Substitutions at a nanobody interface with a lactococcin 972 family bacteriocin

A loop phenylalanine, flanked by charged residues, distinguishes the site studied here on a lactococcin 972 family bacteriocin from Agathobacter rectalis. The binder is a nanobody, numbered sequentially rather than by an antibody convention. All structures and changes in binding are computed, and none has been checked by experiment.

Target sequence: MMGLKGKLGTALLSASMLGMLIGTPVQAASSVSGKINSSTCSGSVSYAYAPGGACNGIQAKTIFGNGGTLKVKATVYYKVNGKSYTNQASDSSRGGGVSAIARNKDFGNVYGGTGWHYIKSGAYTWENNTKIGTTW

Starting nanobody: EVQLVESGGGLVQPGGSLRLSCVGSGRTSSIDGWGWYRQAPGQEPEFLARISRSGITQYADSVKGRFTISRDLAKSTVYLQMDYLKPEDTAVYYCNAFIDGSVKDAWGQGTQVTVSS

Predicted starting complex, target first:
Amino acid sequence: MMGLKGKLGTALLSASMLGMLIGTPVQAASSVSGKINSSTCSGSVSYAYAPGGACNGIQAKTIFGNGGTLKVKATVYYKVNGKSYTNQASDSSRGGGVSAIARNKDFGNVYGGTGWHYIKSGAYTWENNTKIGTTW
Amino acid sequence: EVQLVESGGGLVQPGGSLRLSCVGSGRTSSIDGWGWYRQAPGQEPEFLARISRSGITQYADSVKGRFTISRDLAKSTVYLQMDYLKPEDTAVYYCNAFIDGSVKDAWGQGTQVTVSS
């Protein structure tokens, strides 16, 4: 669970033939995209907000319009009284998209988050990570 | 899933008090916290107060000292005690609940509070 426990220092491609080439120093971004059989897929991570503007979590999304098995895991990094904590949420879908929101507890101050994104469509797989803010 | 129902609104004179209630039903054990908001016609919703499951509270500056949020976990109920009410407090008051693992908060239907002589 590399992108869920710490700093995201690389973009990861896995489970496809291109995933066998992972080892490049590609930094994770707040969104990533790719192709499965010439169709675009993507993952993203963003701050979630309550009405009135307070950040109340980290949302991650996995999108592939042609569908398949889509999975997502969001991790939120937050502080309560100066101490750092994390929380996670995940979901899966057979449709064209899936999202999850990891919530900061006790109204802690969110300082970052990550997304893990997975798509299996037929014989193809796509897996990647996203990052926003500070994840350490 | 979680349903929320507000009650306790009404007409009150300036300087008066009201206590709003928000009763939750359904999967209330998944609630991590509750909030109160208000919205006057033509305005954006205004945050008022929130309370976590562990009891930590936060208040908007505009109501600090006059409004008190509390909750009763056994009754799945959150309250907003509103004291020293002013005409400017006139609005529809909404509660919401933060649901662990959900992309959506639960929201009540709202209850009208009118402060007028």

That phenylalanine, target F107, initially lies against binder R50, S52, Q58 and F98. Binder D32, D100 and D105 pair with the target's basic K105 and R103, while framework Y37 and W107 rest on target P51. All substitutions are in the binder.

1. With S54D in CDR2 and S102T in CDR3, predicted binding is reduced. Binder S54 originally hydrogen-bonds to target D106, and the backbone of S102 to target R103. The variant adds a charge and a branch, but cannot be placed reliably on the target, so neither can be singled out.

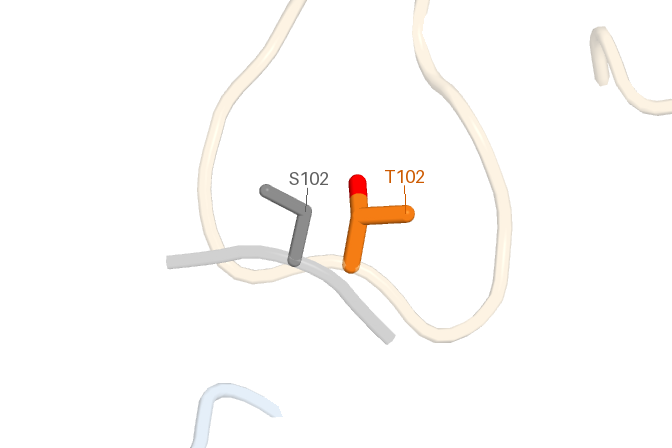
S102T, with no target residue near enough to draw; close-ups show old side chains in gray, new ones in orange and target residues in blue. In every panel, a dashed line is a polar contact in that particular model; the discussion ignores those that don't recur across predictions.

2. The variant carrying S54E, Q58W and V103M is expected to be a weaker binder. The original residues meet target D106, F107 and the S99–I101 strand, respectively. Every replacement is larger, so crowding is conceivable, but the new contacts are uncertain.

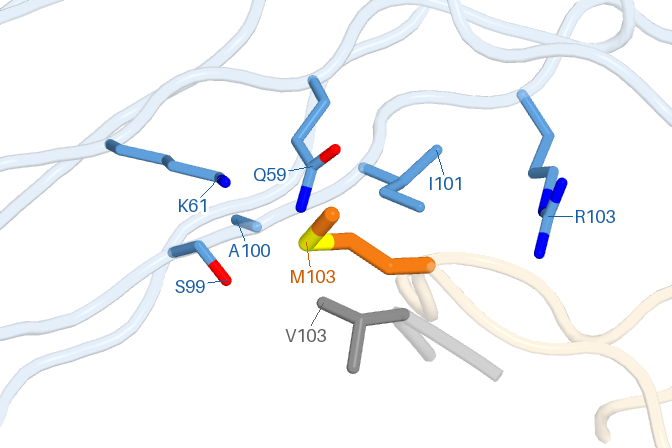
V103M, overlaid on the earlier pose, near target S99, A100 and I101.

3. Combining I51D and Q58R in CDR2 is predicted to be deleterious. Binder I51 only grazes target F107, whereas Q58 lies against it. No dependable complex emerges; putting a charge at the normally inward-facing position 51 could disturb the nanobody itself.

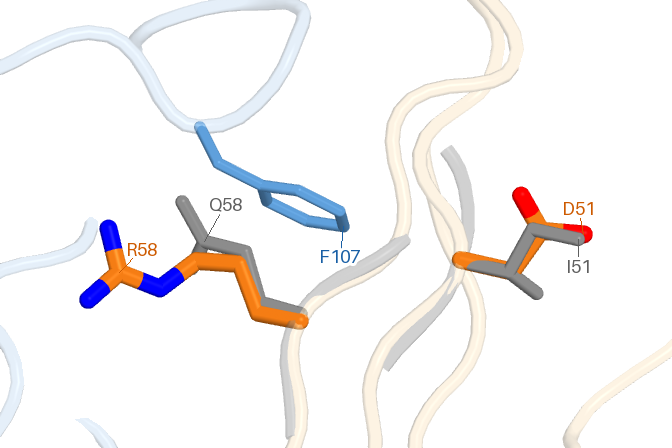
Q58R and I51D, overlaid on the earlier pose, with target F107.

4. R50V, Q58L and F98I together reduce predicted binding. All three original side chains contact target F107, and the arrangement of their replacements is unresolved. Aliphatic groups can suit a phenyl ring, but these may lack the reach or flat faces of the originals.

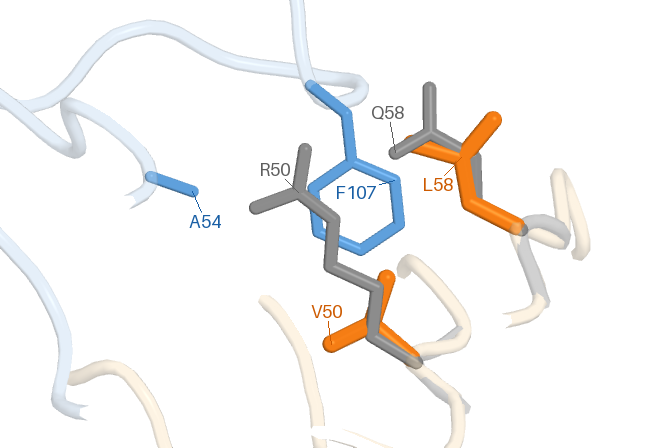
R50V and Q58L, overlaid on the earlier pose, with target A54 and F107.

5. A weaker binder is also expected from R50W with D105E. A rigid indole replaces the flexible arginine against target F107, and the CDR3 acid paired with target R103 lengthens. Whether either contact survives is unclear.

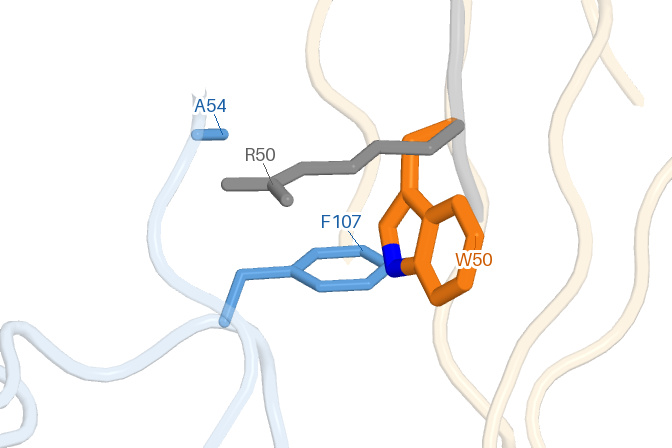
R50W, overlaid on the earlier pose, with target A54 and F107.

6. For R50T, S54V and D100Y, predicted binding is reduced. The variant shortens a side chain against target F107, and removes both a hydroxyl bonded to target D106 and a charge paired with target K105. Without a trustworthy structure, these effects cannot be separated.

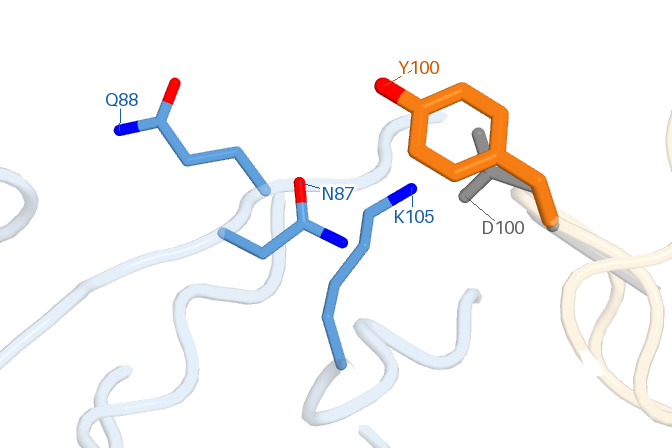
D100Y, overlaid on the earlier pose, with target N87, Q88 and K105.

7. S54M, D100E and V103I are predicted to be jointly deleterious. Methionine gives up the hydroxyl that meets target D106, while the CDR3 substitutions lengthen side chains facing target K105 and S99–I101. The resulting position is too uncertain to explain the loss.

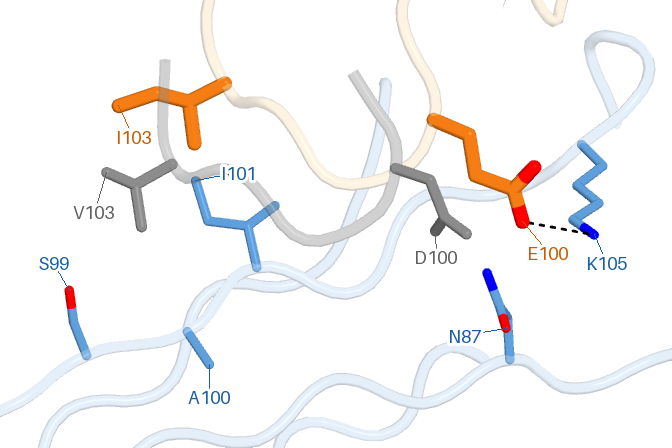
V103I and D100E with target N87, S99, A100, I101 and K105.

8. The variant with S52T, V103L and D105E is expected to be a weaker binder. Each adds one carbon: beside target D106 and F107, against the S99–I101 strand, and opposite R103, respectively. No clear binding mode results, suggesting that similar chemistry does not guarantee a similar fit.

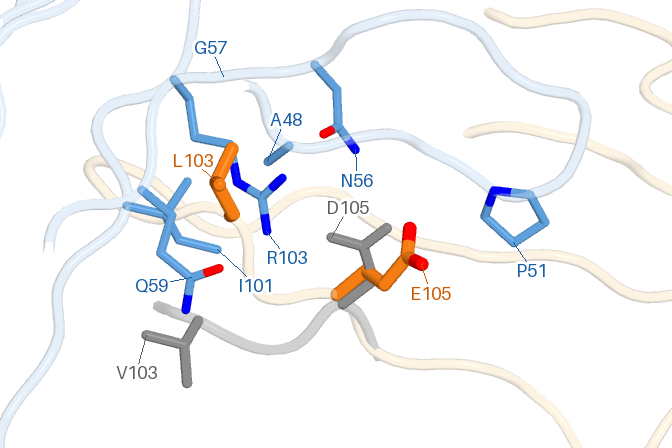
V103L and D105E, overlaid on the earlier pose, with target P51, I101 and R103.

9. I51Q, S52G and S54K, all in CDR2, reduce predicted binding. Position 51, marginal to target F107, becomes polar, and both serines bonded to target D106 disappear. Lysine could in principle pair with that acid, but no reliable model shows this.

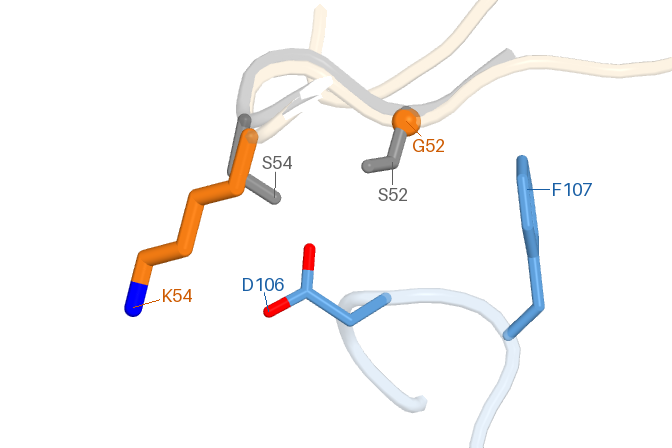
S52G and S54K, overlaid on the earlier pose, with target D106 and F107.

10. D32E in CDR1, with R50L and S54T, is predicted to be deleterious. The original residues meet target K105, F107 and D106, respectively. The acid and hydroxyl are conserved while arginine's charge is lost, but the new contacts are undetermined. The starting nanobody remains the best design so far.

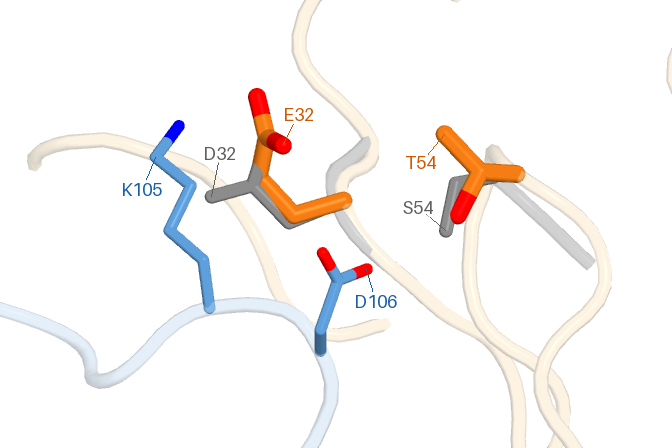
D32E and S54T, overlaid on the earlier pose, with target K105 and D106.

11. With I99G, D100N and D105Q in CDR3, predicted binding is improved. Instead of a salt bridge to target K105, position 100 now forms hydrogen bonds with target N87 and the backbones of Q88 and R103. Unlike aspartate, asparagine both donates and accepts, which plausibly suits these partners. Binder G99 bonds through its backbone to target R103, which isoleucine only brushed, and binder G101 gains a main-chain bond to target I101. These gains appear to outweigh further losses: the salt bridges from binder positions 32 and 105, and the backbone bond from S102. All three substitutions are carried forward.

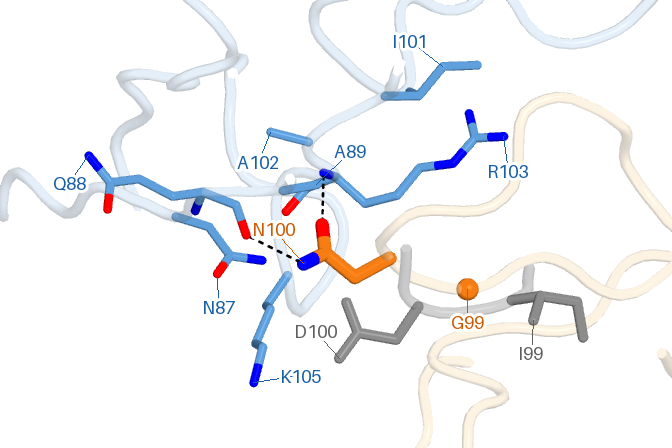
D100N and I99G with target N87, Q88, I101, R103 and K105.

12. Adding F98W and the reversion Q105D gives what is expected to be a stronger binder. Like the phenylalanine before it, W98 lies against target R103 and F107, but offers a broader ring. Binder D105 restores the salt bridge to target R103, which glutamine only skimmed, and binder I56 now reaches target F107. Packing, charge or both may contribute. This becomes the best design so far.

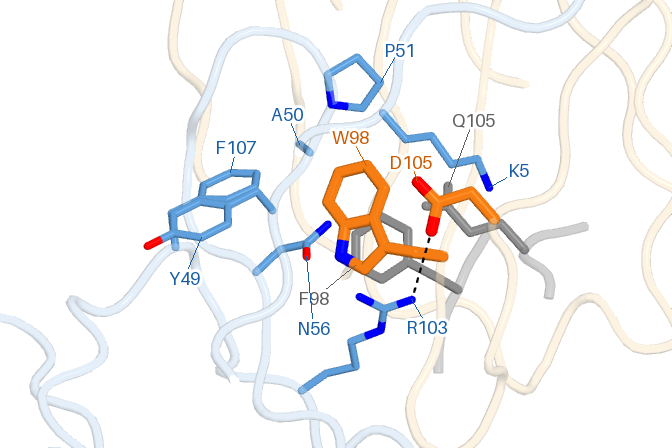
F98W and Q105D with target P51, R103 and F107.

13. R50K, S52W and D105Q are predicted to be strongly deleterious, and are discarded. They alter a contact with target F107, put a bulky ring where serine bonded to target D106, and remove the charge opposite target R103. No credible complex is obtained. Since variant 11 accommodates Q105, the CDR2 substitutions are the likelier cause.

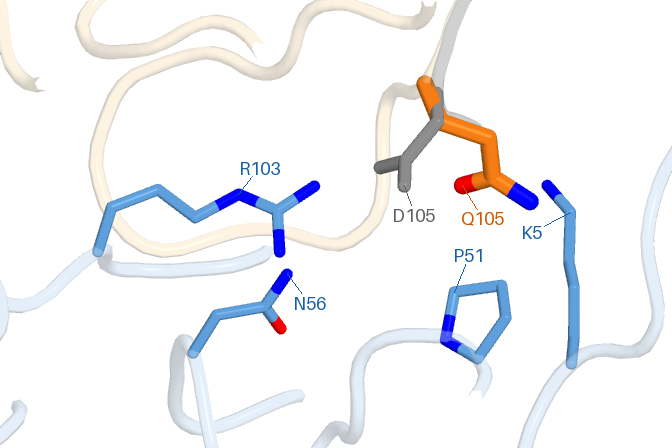
D105Q, overlaid on the earlier pose, with target P51, N56 and R103.

14. D32E, S102T and V103I leave predicted binding essentially unchanged, and are not kept. In the best design so far, binder D32 again pairs with target K105, and S102 again bonds to target R103. E32 merely rests against these basic residues, T102 loses the bond, and I103 touches target S99 as valine did. Those polar contacts therefore seem dispensable here.

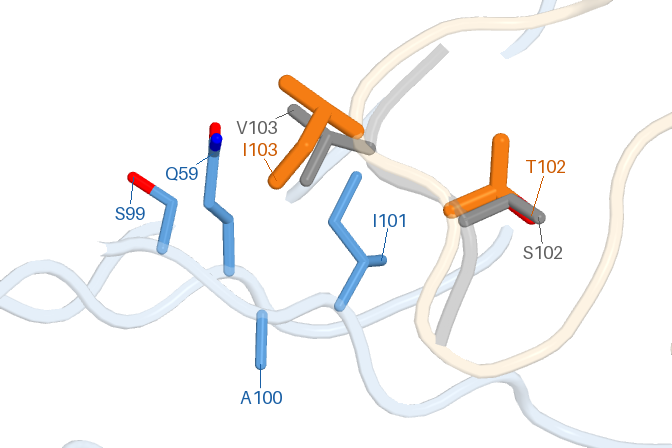
V103I and S102T with target Q59, S99, A100 and I101.

15. S54D, I56V and the reversion G99I are together predicted to be beneficial, and are retained. The smaller V56 keeps contact with target D106 and F107. Binder I99 gives up glycine's backbone bond to target R103, and D54 trades a hydrogen bond for a like-charge approach to target D106. These contacts do not explain the gain. They do show that S54D, also present in variant 1, can be accommodated in this background.

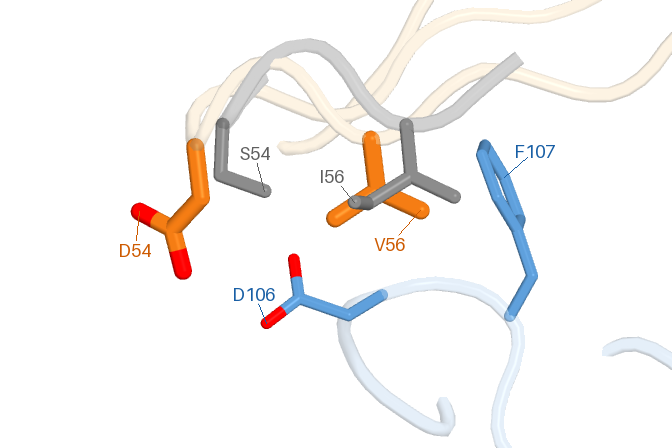
I56V and S54D with target D106 and F107.

Variant 15 is the best design overall. It differs from the start by S54D, I56V, F98W and D100N, has a confidently modelled interface, and is expected to be a far stronger binder.

Final nanobody: EVQLVESGGGLVQPGGSLRLSCVGSGRTSSIDGWGWYRQAPGQEPEFLARISRDGVTQYADSVKGRFTISRDLAKSTVYLQMDYLKPEDTAVYYCNAWINGSVKDAWGQGTQVTVSS

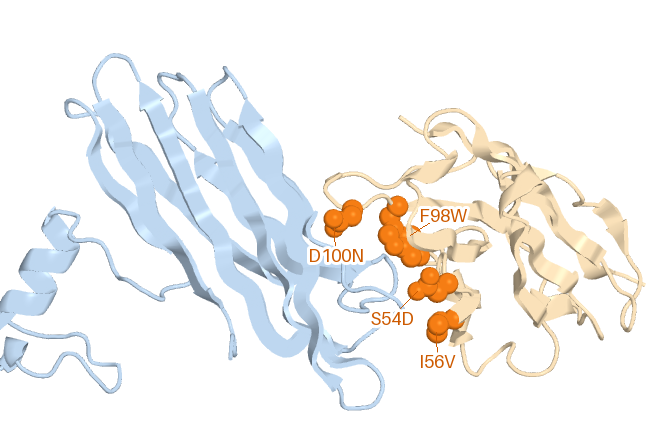
The whole complex, with the target pale blue, the binder pale orange and side chains that differ from the start as orange spheres.

For this target, the predictions favor surrounding F107 with binder R50, S52, Q58, a small hydrophobic residue at 56 and a broad aromatic at 98. In CDR3 they favor an amide at 100 for target N87 and the nearby backbone, aspartate at 105 for target R103, and backbone bonding from G101 and a branched hydrophobic residue at 103 along the target's S99–I101 strand. Framework Y37 and W107 cover target P51, while salt bridges to target K105 appear optional. Replacing binder R50, S52 or Q58 is best avoided, since every such variant has reduced predicted binding. These preferences remain tentative, because no substitution is tested alone.